# Side-chain requirements for a minibinder against NADPH-dependent FMN reductase

The target is NADPH-dependent FMN reductase.

Target sequence: MSVKIGYIVGSISSSSINRQVFEATKQLVPAGAELIEIPIADLPMYSPDWDANYPDSAREYKAAISNVDTVIVATPQYNDSLSGVLKNALDWASRPWGQHSFANKPVAVASASIASHGGAKAGGFVADILAFGQAKVLETQINVFVNEETFDASGAFAQLALVSETTEFLNTVVANAK

Starting binder sequence: GSDGDDDSEEARRYRNLRFRARLRLFFRRRREAIRNGEPPIPDFDDFYVSESELAEDPEFAAFLAQ

The predicted pose of the binder on its target:
């Protein structure tokens, strides 16, 4: 019916910039697609000791990835890299061996930061991790530079250039999901 | 716990306006530090601010007064 776009917000901070970008992005989803958050906050720390008997939270997480047509993976730039909580989620998705949730899955990378690079370095590491897992990684990323002019009072993107860039990104993600 | 209406229009507007107030205060403080030759706060996640400080933002103050 509609294209299902999973969205992983790679931050659990109560003041998450990436959460605000997710909320603004939801308002730009084209007709014929829906944006579905895939939560990661409840995942325990990954260990291979779990590979024979995954906890329910990890099973549900992997099922959520399987139930969508494509996934946008969004990261902050923490300590010059992706967040630890996101890395943990990607580790869970990669296991058990031979059951990588992102294998042959269309995926795209987003990042956001108050620095002018918009988290692009962290986005690059996420893309590399996903490509190693045999995901079909969209080469175009969206890297959002967040400042005091980025959002309006409704939580939408206030800048026409960012609205246009996000809309084009989402259209490409939808086109690649087929 | 978290109510089923955490995603209400009022709750979303509160969160959005609070977040905008925090962004404005963060960038203002960074500019002031630079003008004064002081080290600016390096990252948004390092920015600790009280609710009373956020409530001084004119837009957020107006919302809270409703």
């Amino acid at each position: 019916m509609s294209v299902k776009i999973g969205y992983i917000v790679g931050s659990i901070s109560s003041s998450s910039i990436n959460r605000q970008v997710f909320e603004a992005t939801k308002q730009l989803v084209p007709a014929g697609a829906e944006l579905i958050e895939i939560p990661i906050a409840d995942l325990p720390m990954y260990s291979p000791d779990w590979d024979a008997n995954y906890p329910d939270s990890a099973r549900e997480y992997k099922a959520a990835i399987s139930n969508v047509d494509t996934v946008i993976v969004a990261t902050p730039q923490y300590n010059d890299s992706l967040s630890g909580v996101l890395k943990n989620a990607l580790d869970w998705a990669s296991r058990p061996w031979g059951q990588h949730s992102f294998a042959n899955k269309p995926v795209a990378v987003a990042s956001a930061s108050i620095a002018s690079h918009g988290g692009a370095k962290a986005g690059g590491f996420v893309a590399d991790i996903l490509a190693f897992g045999q995901a079909k990684v969209l080469e175009t990323q969206i890297n959002v530079f967040v400042n005091e002019e980025t959002f309006d009072a409704s939580g939408a993107f206030a800048q026409l250039a960012l609205v246009s860039e996000t809309t084009e990104f989402l259209n490409t993600v939808v086109a690649n999901a087929k | 716990g978290s109510d089923g209406d955490d995603d209400s229009e009022e709750a979303r507007r509160y969160r959005n306006l609070r977040f905008r107030a925090r962004l404005r205060l963060f960038f203002r403080r960074r500019r002031e530090a630079i003008r004064n030759g002081e080290p600016p706060i390096p990252d948004f996640d390092d920015f600790y601010v009280s609710e009373s400080e956020l409530a001084e933002d004119p837009e957020f103050a107006a919302f809270l007064a409703q």

All structures and binding effects here are model predictions, and experiments might show otherwise.

## The first helix and the binder loop

The first mutant combines L23Y and F27L in the binder's first helix, where L23 rests on target V146, E148 and F151, and F27 on target I114, N147 and E148. Should both mutations be made, predicted recognition of the target will deteriorate sharply. No reliable pose emerges, so neither can be blamed individually, and the starting design remains the baseline.

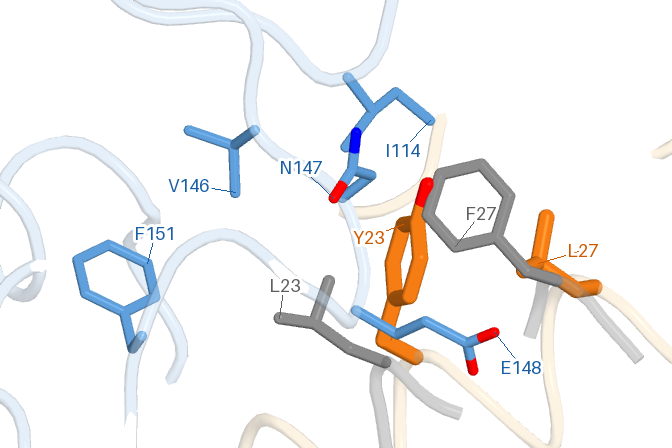
L23Y and F27L near target I114, E148 and F151, with old side chains gray, new ones orange and target residues blue. Dashes in these pictures mark polar contacts in a single prediction; some don't hold up in repeat predictions, and the text doesn't count them.

L23Y is next paired with F44M, replacing a loop phenylalanine that lies against target I17. Model output indicates impaired binding. The pose is again uncertain; tyrosine, common to both mutants, may be too bulky at position 23.

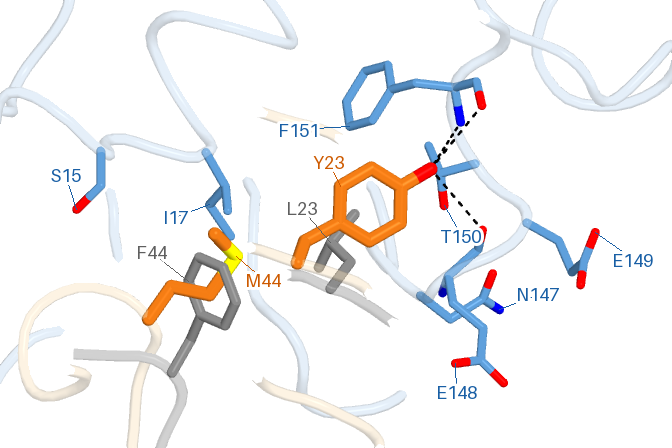
L23Y and F44M near target I17, E148 and F151.

R22L alters a helix residue that grazes target S15, and D46F a loop residue without a persistent partner. With both, the modelled complex seems more tightly bound, and this becomes the baseline. L22 still only grazes S15, but F46 meets target Y78, binder F19 reaches target S16, and binder D45 hydrogen-bonds to the target's I17 backbone. Aromatic packing plausibly helps, although its effect is not isolated.

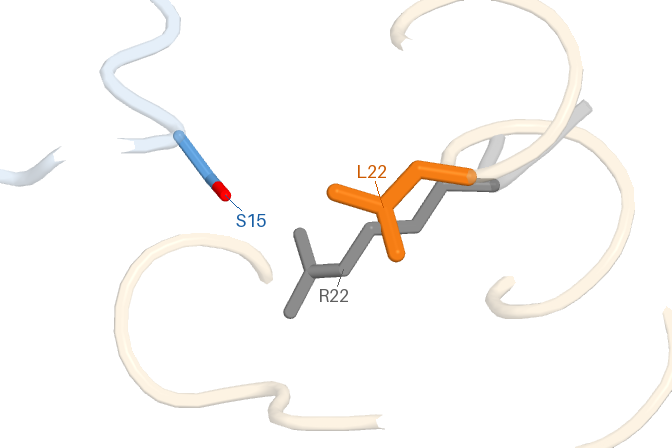
R22L beside target S15.

F44P replaces the ring that now covers target S15, I17 and I114. The binder bearing it is predicted to stick better than the baseline, and is carried forward. P44 keeps the I17 and I114 contacts while its backbone hydrogen-bonds to S15. Binder L22 and R30 settle against target S15 and I114 respectively, though binder L23 leaves target V146. Proline probably holds the loop in a suitable shape.

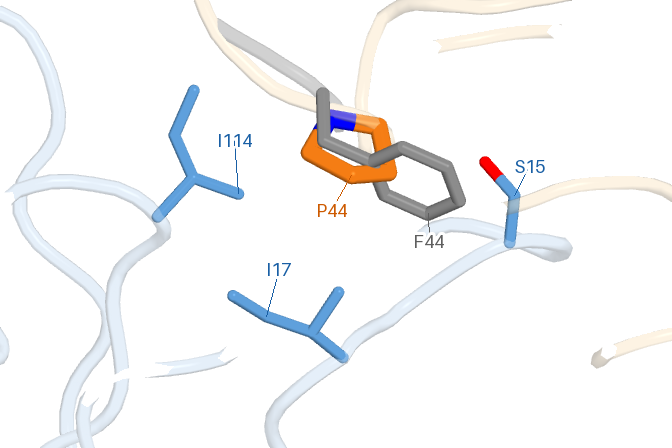
F44P among target S15, I17 and I114.

F19S, R30I and F46M follow together. F19 spans target S15, S16, I17, Q20 and F151, while R30 and F46 lie on target I114 and Y78 respectively. Should all three be made, predicted recognition will deteriorate. S19 retains only Q20, I30 scarcely reaches I114, and M46 stays on Y78. Despite some gains elsewhere, binder P44 loses its hydrogen bond. Removing the broadly packed ring at position 19 is a likely cause.

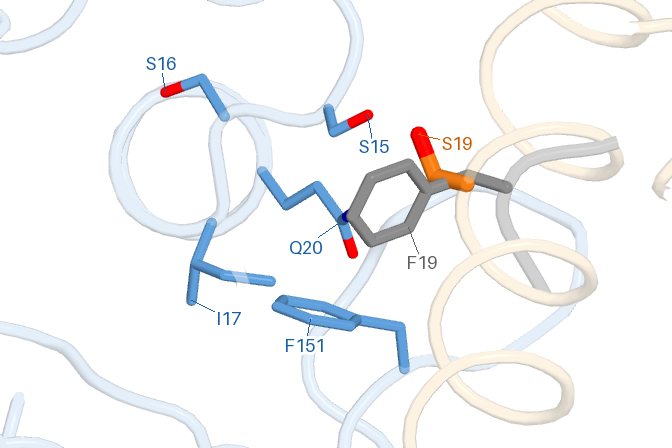
F19S among target S15, S16, I17, Q20 and F151.

## The margins of the interface

R13L in the helix and Y48K in the loop replace residues with no lasting target contact. Model output for the pair shows improved binding, and both join the baseline. L13 packs against target A153, whereas K48 merely brushes target S14. Leucine suits alanine's nonpolar methyl group, which may explain the gain, though lysine could contribute.

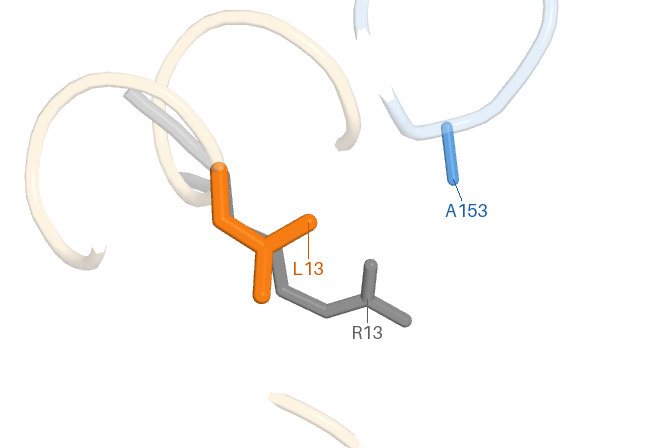
R13L beside target A153.

D3N changes a residue that makes no steady contact, and D43E a loop residue that just reaches target I17. With these, the predicted complex seems much more loosely bound. N3 remains unengaged and E43 lies on target I114, displacing perhaps binder R30, which loses that contact. Binder P44 and D45 also lose their backbone hydrogen bonds to target S15, suggesting a disturbed loop.

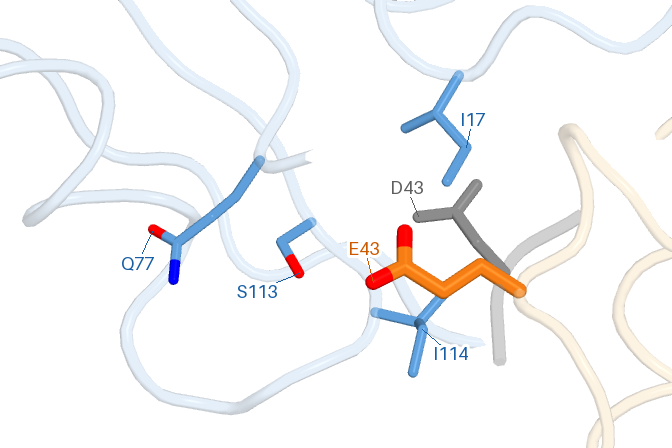
D43E near target I17, Q77, S113 and I114.

D43E returns with S8T and F60Y, both at positions without target contacts. The binder bearing all three is expected to stick better than the baseline, which it replaces. E43 now hydrogen-bonds to target S113 and the I114 backbone, while T8 and Y60 remain unengaged. Glutamate's extra reach may help, but the previous mutant shows that it is no guarantee, and the contacts do not explain why its companions matter.

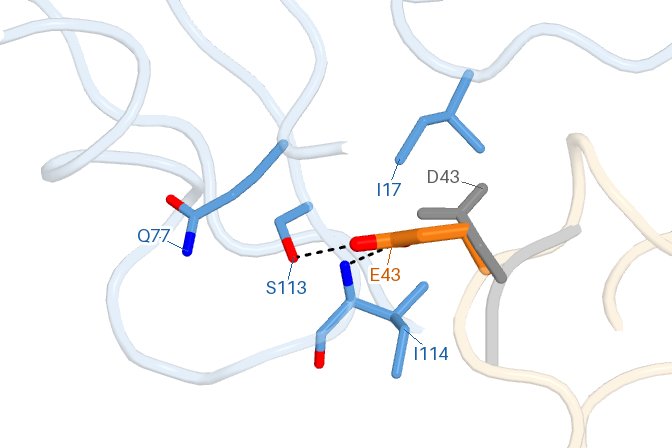
D43E with target I17, Q77, S113 and I114.

## Contacts around target I17 and I114

F27L, at the ring covering target I114, N147 and E148, is now combined with P44K, at the proline touching target S15, I17 and I114. Should both be made, predicted recognition will deteriorate greatly. L27 keeps the same partners, but K44 has none, and binder F19 and L22 lose target S15. A flexible, charged lysine probably cannot reproduce proline's shape and nonpolar packing.

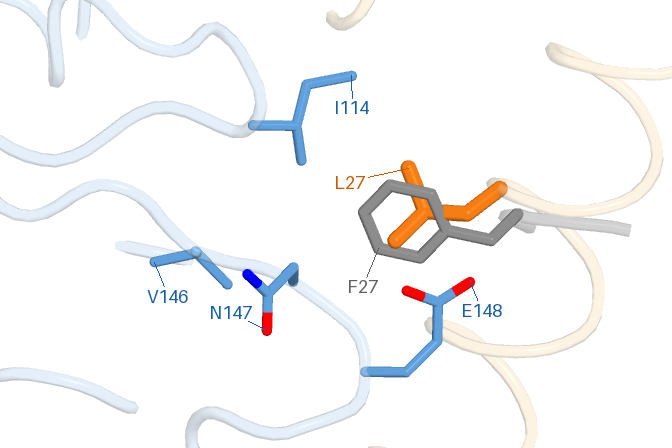
F27L against target I114, V146, N147 and E148.

F27Y, R31F and D45H alter that same ring, the R31 salt bridge to target E148, and a loop aspartate. D45 hydrogen-bonds to target S11, Y78 and the I17 backbone, and through its own backbone to target S13 and S15. Model output indicates severely impaired binding. No dependable pose is found, so the loss of these polar interactions is only a plausible explanation.

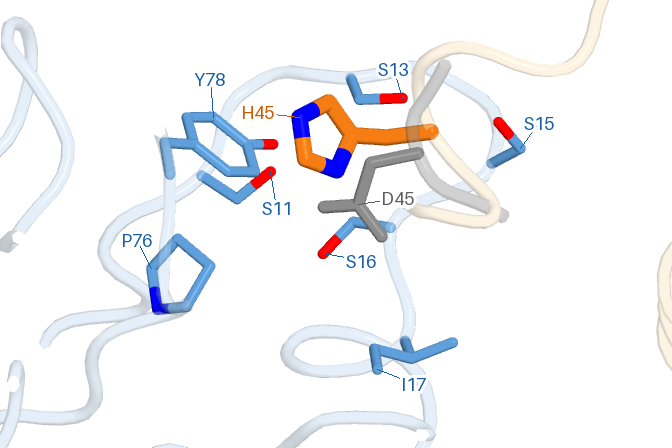
D45H near target S11, S13, S15, I17 and Y78, with the mutant laid onto the baseline pose.

F19S recurs with P42F and P44L. F19 bridges target S15 and F151, P42 skims target I114, and P44 bonds to S15. With these mutations, the modelled complex seems far more loosely bound. S19 again keeps only target Q20, and F42 gains nothing. L44 packs on target S15 and I17 without the hydrogen bond, and binder L13 and N16 leave target A153. Helix and loop both appear less well seated.

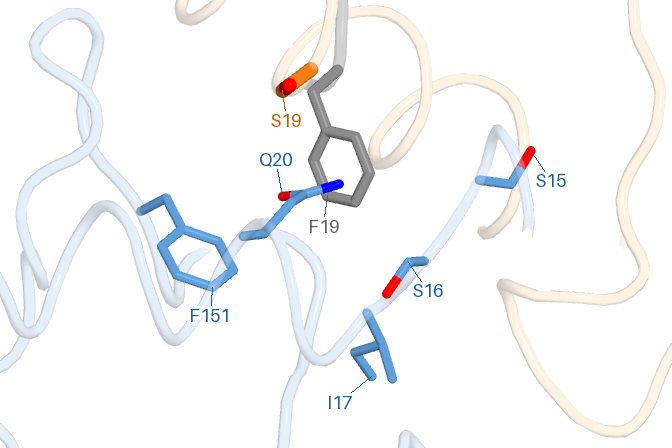
F19S near target S15, I17, Q20 and F151.

F19N and F27H exchange the helix rings facing target I17 and I114 for polar side chains. The binder bearing them is predicted to stick much worse than the baseline. H27 preserves its neighbours, whereas N19, like serine, touches only target Q20. Both sites seem to need nonpolar bulk, though their effects cannot be separated.

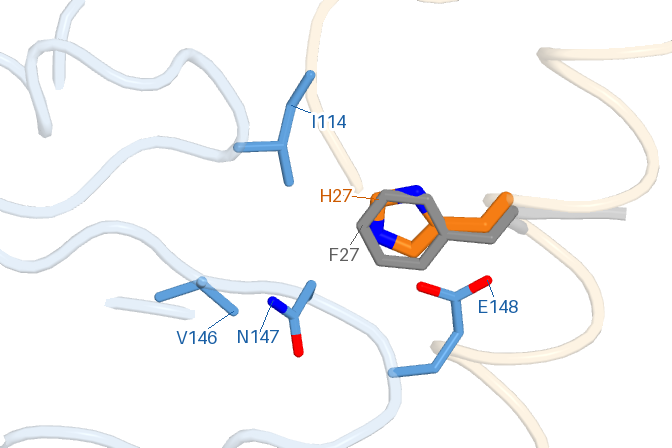
F27H against target I114, V146, N147 and E148.

## The target segment from E148 to G155 and the Y78 site

L13F and N16E act where L13 touches target A153 and N16 hydrogen-bonds to the target backbone at A153 and S154. Should both be made, predicted recognition will deteriorate markedly. The binder cannot be placed with confidence. Glutamate lacks asparagine's hydrogen-bond donor and adds charge near target D152, either of which might be costly.

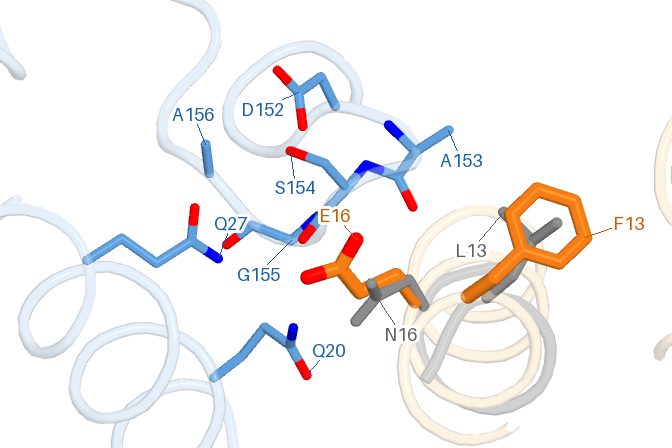
L13F and N16E near target D152, A153, S154 and G155, with the mutant laid onto the baseline pose.

R24Y, F27Y and F46L change a residue grazing target E148 and the rings on target I114 and Y78, respectively. Model output shows strongly impaired binding. Without a trustworthy pose the cause is unresolved, although every mutant that replaces F27 has fared much worse than its baseline.

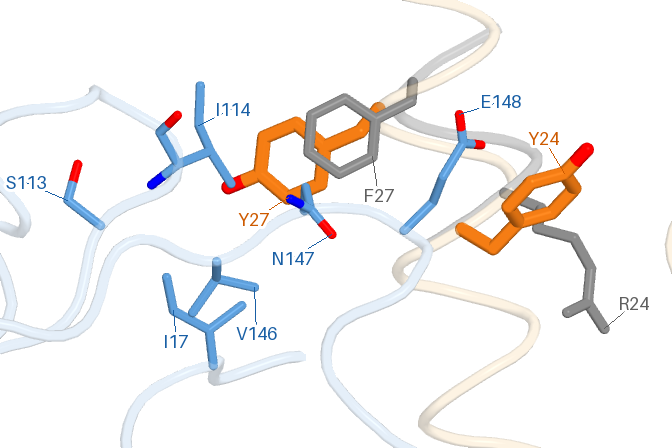
R24Y and F27Y near target I114, N147 and E148, with the mutant laid onto the baseline pose.

D45N neutralizes the aspartate bonded to target S11 and Y78, while F47Y alters a ring that lightly touches target S15. With both, the predicted complex seems far more loosely bound. Y47 packs on S15, but N45 holds no steady contact. Since asparagine is similar in size, the carboxylate itself probably matters, accepting hydrogen bonds from the target's hydroxyls and backbone.

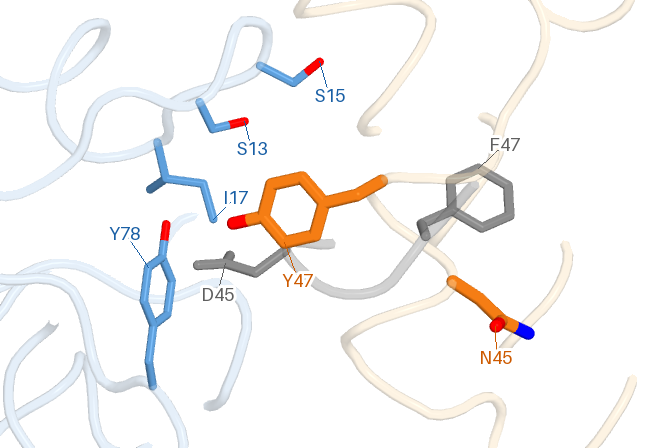
D45N and F47Y near target S13, S15, I17 and Y78, with the old binder laid onto the new pose.

L13N, N16Q and L17F change helix residues that all touch target A153. The binder bearing them is expected to stick worse than the baseline. N13 disengages, F17 stays on A153, and Q16 hydrogen-bonds to target Q20 instead of the backbone. The shorter asparagine may fit that backbone better, and losing leucine's packing at position 13 could add to the cost.

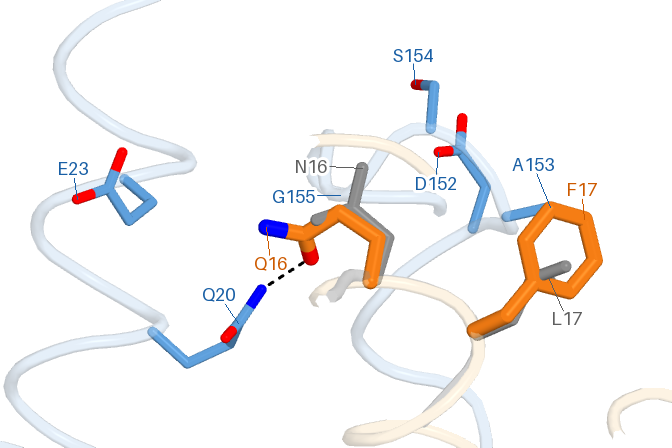
N16Q and L17F near target Q20, A153, S154 and G155.

R24H and R31D replace the arginines near target E148, the first grazing it and the second forming a salt bridge. Should both be made, predicted recognition will deteriorate. H24 packs on E148, but D31 makes no contact. Reversing the charge removes an attraction that histidine's packing apparently cannot replace.

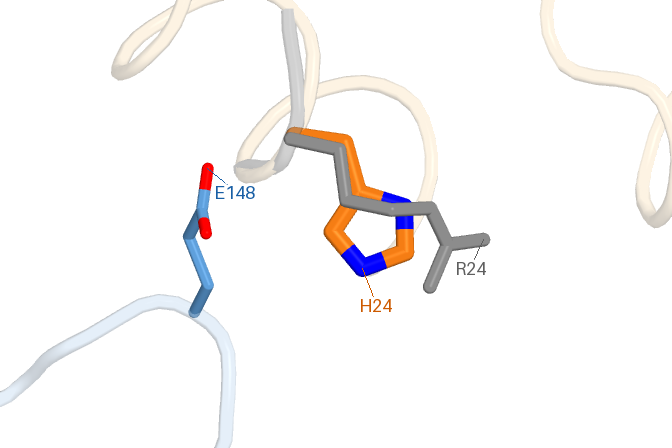
R24H beside target E148.

## What the predictions favor

The best design is the baseline established by the eighth mutant, carrying S8T, R13L, R22L, D43E, F44P, D46F, Y48K and F60Y. It is predicted to bind far better than the start, with a confidently modelled interface.

Final binder sequence: GSDGDDDTEEARLYRNLRFRALLRLFFRRRREAIRNGEPPIPEPDFFKVSESELAEDPEYAAFLAQ

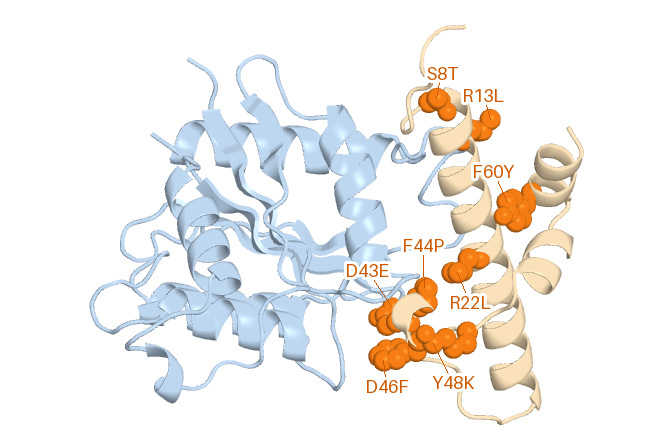
The final complex, with the target pale blue, the binder pale orange and side chains that differ from the start as orange spheres.

Along the binder's helix, the predictions favor phenylalanine at 19 against target I17 and F151, phenylalanine at 27 against target I114, and leucine at 23 against F151. They also favor leucine at 13 on target A153, asparagine at 16 for the adjoining backbone, and arginine at 31 opposite target E148.

In the binder's loop, they favor proline at 44, aspartate at 45 among the target's serines and Y78, and phenylalanine at 46 against Y78. Glutamate at 43 can engage target S113, but only in some sequence contexts.

The predictions argue against small polar residues at 19, tyrosine at 23, replacement of F27, longer side chains at 16, lysine or leucine at 44, and loss of the charge at 31 or 45. Only F44P is tested alone, so the other preferences are inferences from combined mutations.